# Editing a minibinder against ribosomal protein uL24

The target is large ribosomal subunit protein uL24 from Mycoplasmatota, possibly a single domain of it. All structures and binding effects here come from computation, not observation.

Target sequence: MNVKTKLRKNDDVIVIAGAYKGQRGQILNLFPKTNKATVKGVNVVTKHKKPTQQDQKGGIDTFEAPIHLSNLALALNKGKNANNQTTKLRIDVRNDGKKVIRTRIAKKSGKAV

Starting design: SDDDRAARLAELIMEMHPELQEMQAEVARTGSPAARRAYEAYVELFDAMIDMYHNMVKRLDDNQ

In silico complex, binder last:
């Protein structure tokens, strides 16, 4: 069962296990088939630029290596500090007579996120 | 799919990174011109793959 497929691009997450435990950032990309995601500023690798290429323009010279979704959790606090509280997620499915509405619910609070 | 290709490229980049570090250490240890040329060629490939990855991810974002 893939517990972390409920995470979405741009979610604010905290690394809860592994070498980068405690680091925080927004999800950049999700790779559901391998159960991995990239997180801004976490597990960063930089291009090895040659000295003669100092005027490179428009390029992105960093790469966030993918982290397994089991090592990530949605952060509850808005801000970047102090209370790195996390929650697991469940999907609430409701039918209002016209369409199916899927809502992501924080298990710790019971509130939609 | 494009998600699968991007994920595979990301994994390949991560496999190349420690190899680059080992090649850089070899150049530093030996001063070998041949080792330096091999390292610099691999760096160019590594950097190009990072560019390719970002282009692939950008296309995914633009198509969504």
């Amino acid at each position: 069962m893939n517990v972390k497929t409920k995470l979405r691009k741009n979610d604010d997450v905290i690394v809860i296990a592994g070498a980068y435990k405690g680091q925080r950032g927004q999800i950049l990309n999700l790779f559901p088939k391998t159960n991995k995601a990239t997180v801004k500023g976490v597990n960063v690798v930089t291009k090895h630029k040659k000295p003669t290429q100092q005027d490179q323009k428009g390029g992105i010279d960093t790469f966030e290596a993918p982290i397994h979704l089991s090592n990530l959790a949605l952060a509850l606090n808005k801000g970047k500090n102090a209370n790195n509280q996390t929650t697991k997620l469940r999907i609430d499915v409701r039918n209002d007579g016209k369409k199916v509405i899927r809502t992501r619910i924080a298990k710790k609070s019971g509130k939609a996120v | 799919s494009d998600d699968d290709r991007a994920a595979r490229l990301a994994e390949l980049i991560m496999e190349m990174h420690p190899e680059l570090q080992e090649m850089q250490a070899e150049v530093a240890r030996t001063g070998s011109p041949a080792a330096r040329r091999a390292y610099e060629a691999y760096v160019e490939l590594f950097d190009a793959m990072i560019d390719m990855y970002h282009n692939m991810v950008k296309r995914l974002d633009d198509n969504q």

The 64-residue binder rests two helices against the target. From helix 1, Ala6 and Ala7 meet target Phe31, while Ala10, Ile13 and Met14 gather around target Phe63. Helix 2 follows the target from Val45 to Lys50, and its Ile50 and Tyr53 also reach Phe63. Acidic binder residues pair with target lysines around the edges.

Each round edits the best design so far, called the template, and is judged against it.

## Round 1: D47N

Binder Asp47, in helix 2, lies against target Lys47 and His48 and hydrogen-bonds to the His48 backbone. With asparagine, predicted affinity is about the same, so the template stays. The amide keeps the hydrogen bond and the Lys47 contact, suggesting that the negative charge is dispensable.

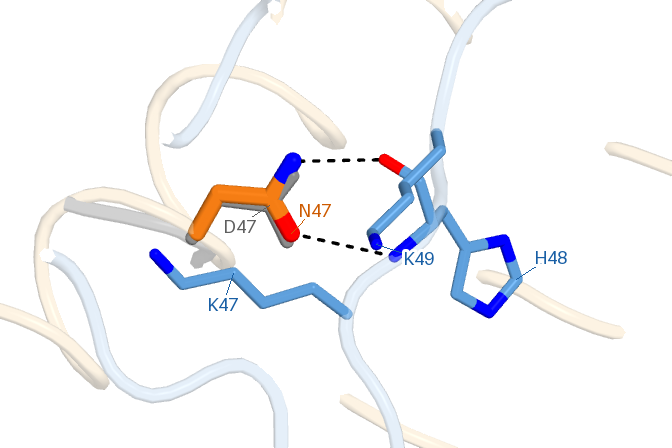
D47N beside target Lys47, His48 and Lys49, with the old side chain gray, the new one orange and target residues blue. Throughout, dashed lines are the polar contacts of just the one model drawn; only those that persist from model to model count as bonds in the text.

## Round 2: F46Q

Binder Phe46, in helix 2, rests on target Val45. Glutamine comes out behind in the prediction and is dropped. The variant cannot be placed reliably, but a flexible, polar side chain is probably a poorer cover for valine than an aromatic ring.

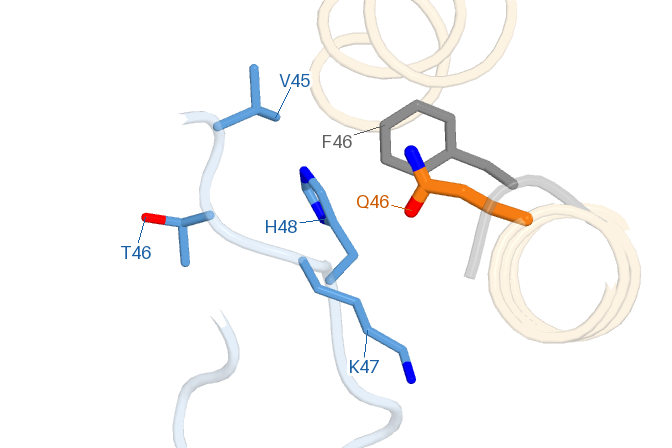
F46Q with target Val45, Thr46, Lys47 and His48.

## Round 3: V43H and H54Q

In helix 2, binder Val43 touches target His48, while binder His54 contacts target Ile60 and hydrogen-bonds to the Thr62 backbone. Predicted affinity is far lower, and both edits are discarded. The binding geometry becomes uncertain. Crowding at 43 or loss of the ring at 54 could be responsible.

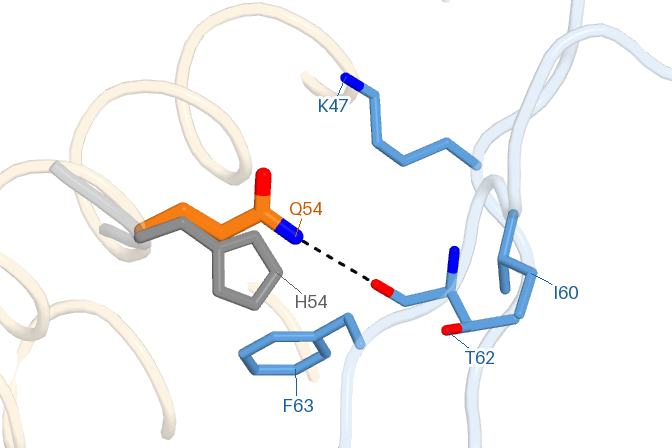
H54Q with target Lys47, Ile60, Thr62 and Phe63.

## Round 4: V43A

Alanine replaces binder Val43, the neighbor of target His48. This design comes out ahead in the prediction and becomes the template.

Ala43 only grazes His48, but binder Phe46 now reaches that histidine, and binder Glu40 forms a salt bridge with target Lys50. Binder Met14 loses touch with target Val45. The smaller side chain may let helix 2 settle more comfortably against the target's loop.

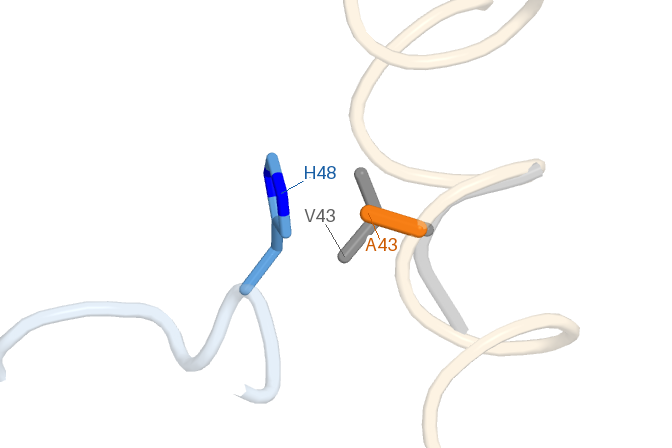
V43A beside target His48.

## Round 5: L20F

Binder Leu20, in helix 1, also contacts target His48. With phenylalanine, predicted affinity is lower, and leucine stays. The ring still meets His48, but the Glu40 and Phe46 contacts just gained disappear, along with binder Asp4's salt bridge to target Lys33. The extra bulk may shift the whole binder.

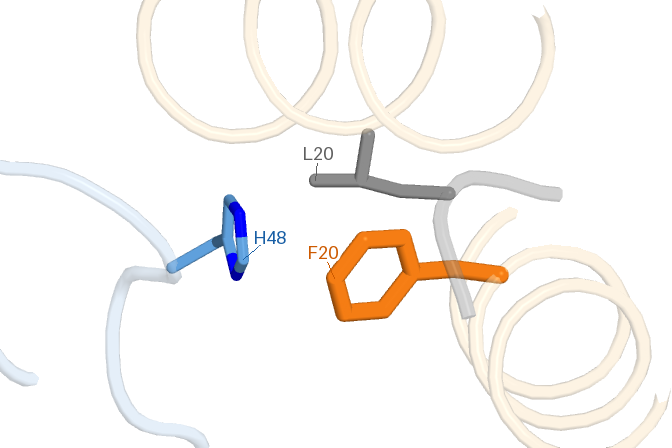
L20F beside target His48.

## Round 6: I13M

Binder Ile13, in helix 1, sits against target Phe63. Methionine falls far behind in the prediction and is rejected. It still touches Phe63, and binder Ala43 moves closer to target His48, so the contacts do not explain the drop. Isoleucine's compact, branched shape may matter.

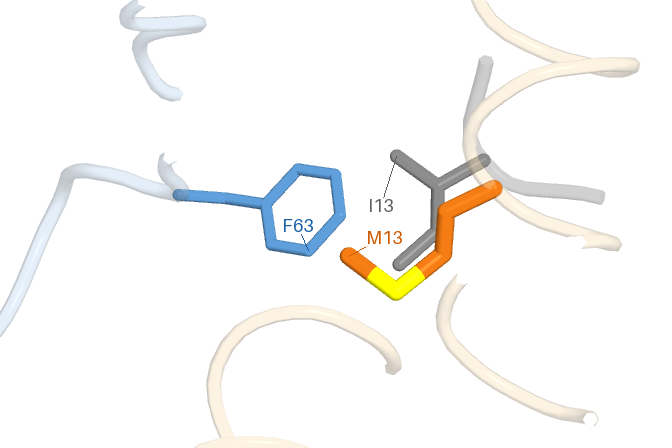
I13M beside target Phe63.

## Round 7: E11Q

Binder Glu11, in helix 1, forms a salt bridge with target Lys36. Glutamine leaves predicted affinity essentially unchanged, and the template stands. Gln11 hardly reaches the lysine, so the bridge probably contributes little, as is common for charge pairs exposed to water.

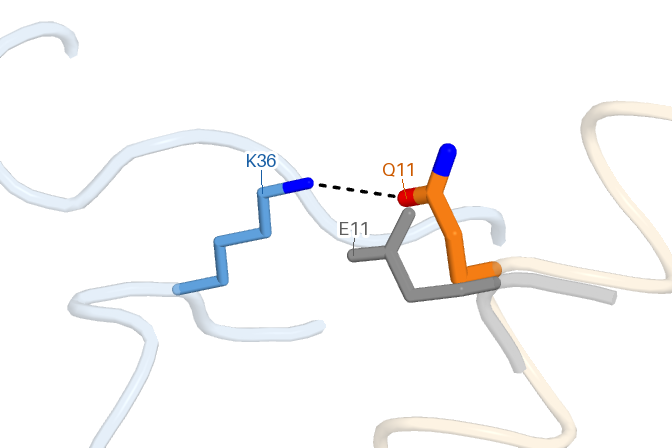
E11Q beside target Lys36.

## Round 8: A10Y

Binder Ala10, in helix 1, nestles against target Phe63 and Pro66. Predicted affinity is much lower with tyrosine, so alanine remains. No dependable placement emerges; a space suited to a methyl group probably cannot hold a ring.

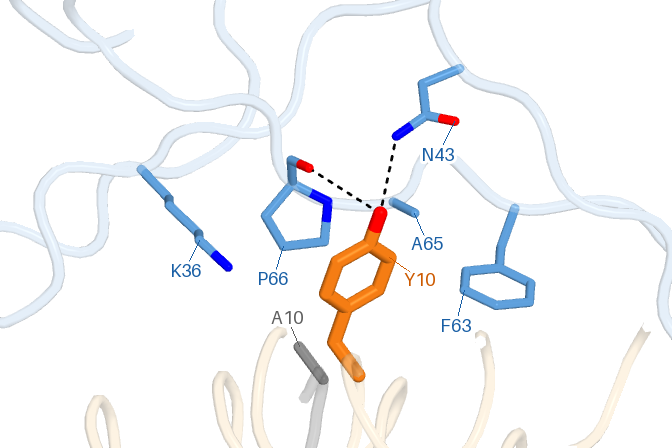
A10Y with target Lys36, Asn43, Phe63, Ala65 and Pro66.

## Round 9: I50Y

Binder Ile50, in helix 2, touches both target Lys47 and Phe63. Tyrosine comes out far behind in the prediction and is set aside. Its position on the target is unresolved, but the long, hydroxyl-tipped ring plausibly overfills this site.

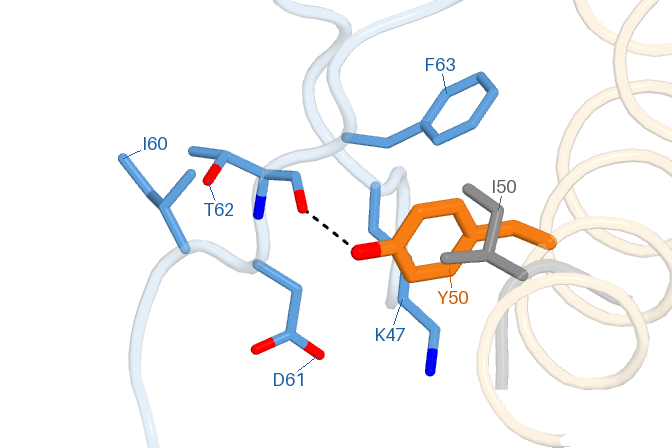
I50Y with target Lys47, Ile60, Asp61, Thr62 and Phe63.

## Round 10: D47N

This edit returns on the template carrying Ala43, where binder Asp47 contacts target Lys47 and His48 and hydrogen-bonds to the backbones of His48 and Lys49. Predicted affinity is higher, and Asn47 joins the template.

Asparagine keeps the Lys47 contact and the His48 backbone bond, while binder Tyr39 replaces Phe46 against His48. The contacts give no clear reason for the gain, but the contrast with round 1 suggests that the edit's value depends on nearby position 43.

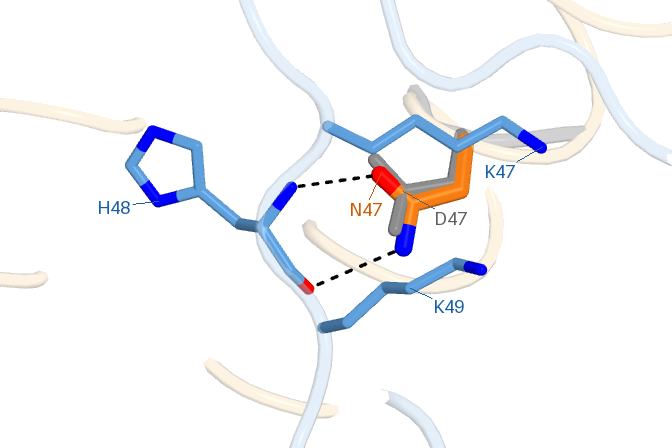
D47N with target Lys47, His48 and Lys49.

## Round 11: I13D

Aspartate replaces binder Ile13, which lies on target Phe63. The prediction puts it far behind, and isoleucine stays. The binder has no trustworthy placement, probably because burying a charge against a nonpolar ring is costly.

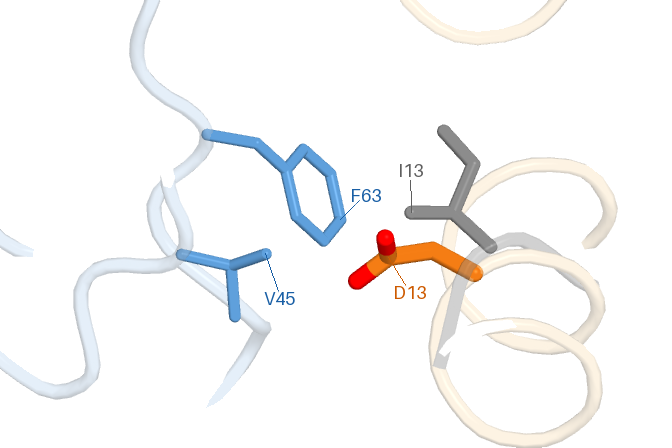
I13D, laid onto the earlier design's pose, with target Val45 and Phe63.

## Round 12: N47Q

Binder Asn47 touches target Lys47 and hydrogen-bonds to the His48 backbone. With glutamine, predicted affinity is far lower, and the edit is dropped. The arrangement of the complex is uncertain. Since the amide is unchanged, the extra methylene is the likely problem.

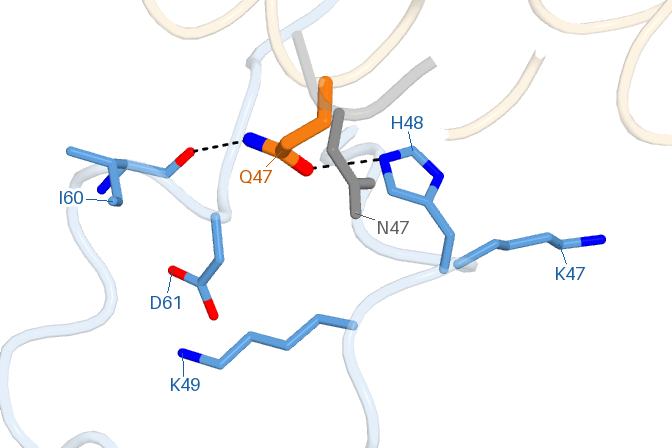
N47Q with target Lys47, His48, Lys49, Ile60 and Asp61.

## Round 13: D3E and E40Y

Binder Asp3, in helix 1, brushes target Phe31 and Pro32, while binder Glu40, in helix 2, lies against target Lys50. The pair comes out ahead in the prediction, and both edits enter the template.

Glu3 now rests on Phe31, Tyr40 lies on Lys50, and binder Ala43 closes in on target His48. Glutamate's reach could help, as could a ring along lysine's hydrocarbon chain, but neither edit is tested alone.

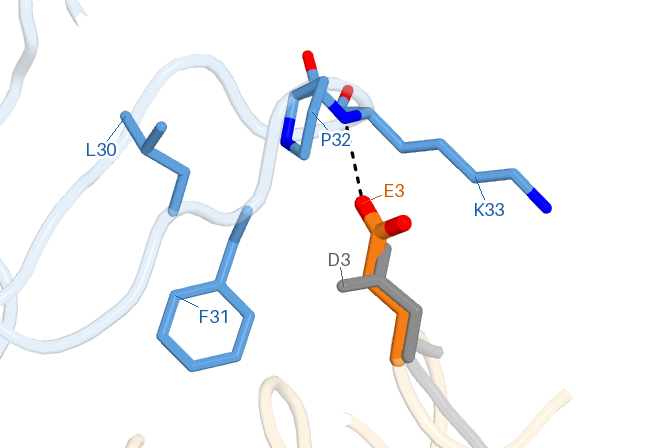
D3E with target Leu30, Phe31, Pro32 and Lys33.

## Round 14: F46P

Proline replaces binder Phe46, which covers target Val45. Predicted affinity is much lower, so phenylalanine stays. No convincing binding geometry emerges. Proline removes the aromatic surface and, lacking a backbone NH, probably distorts helix 2.

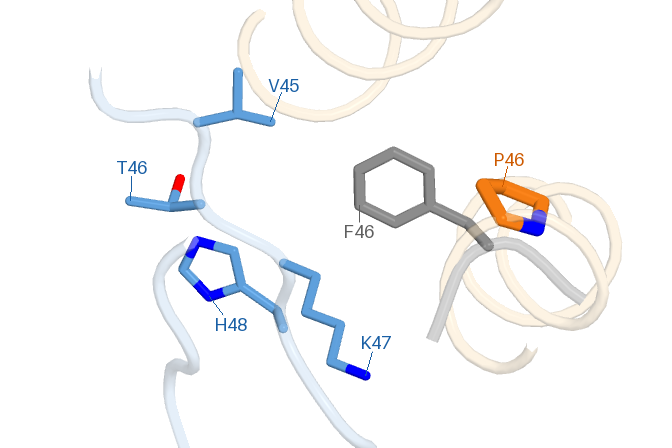
F46P with target Val45, Thr46, Lys47 and His48.

## Round 15: N47E

Glutamate replaces binder Asn47, the partner of target Lys47 and the His48 backbone. It comes out far behind in the prediction and is discarded.

Glu47 keeps the backbone bond, touches Lys47 through Lys49 and forms a salt bridge with Lys47. However, binder Asp51 loses its own bridge to that lysine, and binder Ala6 leaves target Phe31. As with glutamine, the side chain is probably too long, despite its added contacts.

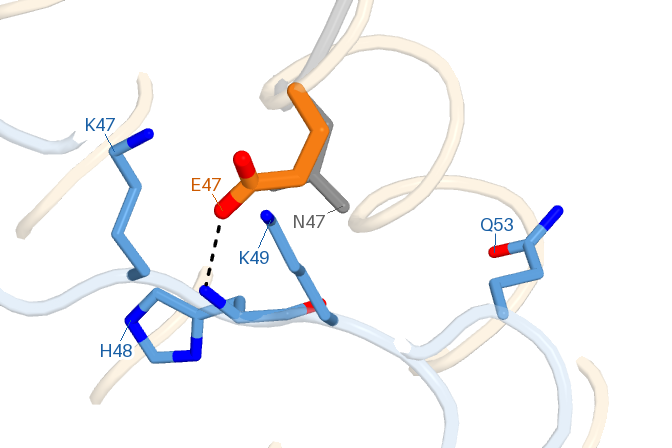
N47E with target Lys47, His48, Lys49 and Gln53.

## Round 16: E44N

Binder Glu44, in helix 2, initially paired with target Lys50 but has no stable partner in this template. Asparagine comes out level in the prediction and is not adopted. It only skims target Gln53, suggesting a peripheral position.

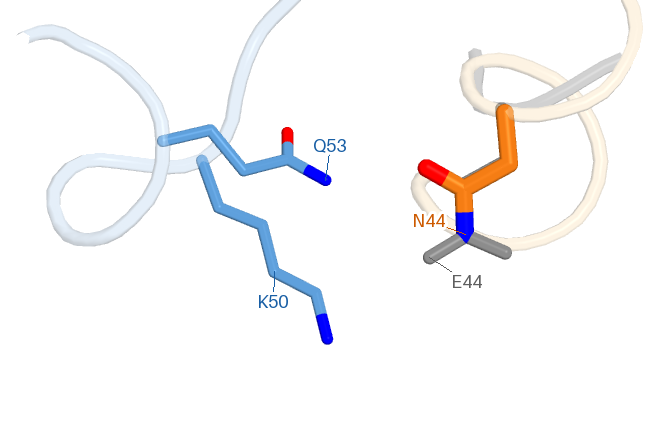
E44N with target Lys50 and Gln53.

## Round 17: F46Y

Tyrosine adds a hydroxyl to binder Phe46, which sits on target Val45. Predicted affinity barely changes, and the template stays. Tyr46 contacts target His48 instead. Alongside the glutamine and proline results, this suggests that an aromatic ring matters more than its exact partner.

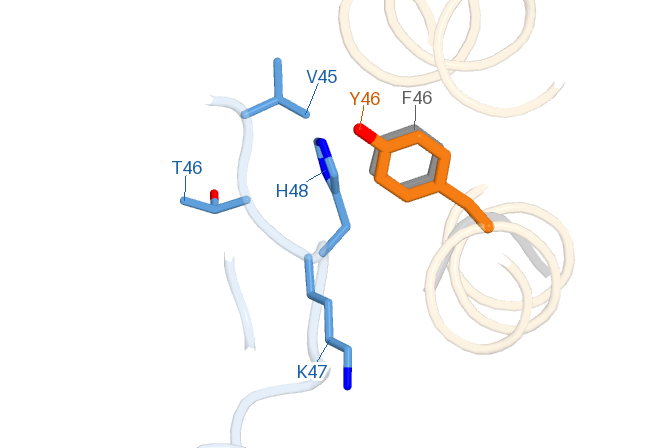
F46Y with target Val45, Thr46, Lys47 and His48.

## The final design

The best design is the template from round 13, carrying D3E, E40Y, V43A and D47N. It comes out far ahead of the start in the prediction, and its interface is modelled with confidence.

Final sequence: SDEDRAARLAELIMEMHPELQEMQAEVARTGSPAARRAYYAYAELFNAMIDMYHNMVKRLDDNQ

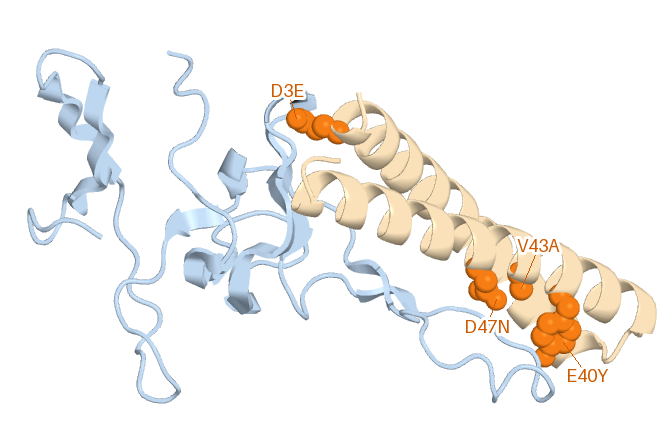
The final complex, with the target pale blue, the binder pale orange and side chains that differ from the start as orange spheres.

## What this target wants from a binder

The predictions favor a closely fitted nonpolar patch around target Phe63: small alanine at binder position 10 and branched isoleucine at 13 and 50. Binder Met14 and Tyr53 complete the patch, though neither is varied.

Along target Val45 to Lys50, they favor an aromatic ring at binder position 46, leucine over phenylalanine at 20, alanine at 43 and, alongside that alanine, asparagine at 47 bonding to the target's His48 backbone. Binder Glu3 and Tyr40 are favored as a pair, whereas the charges at 11 and 44 appear optional.

The changes to avoid, by these predictions, are bulky rings at binder positions 10 and 50, methionine or aspartate at 13, glutamine or proline at 46, longer side chains at 47, and V43H combined with H54Q.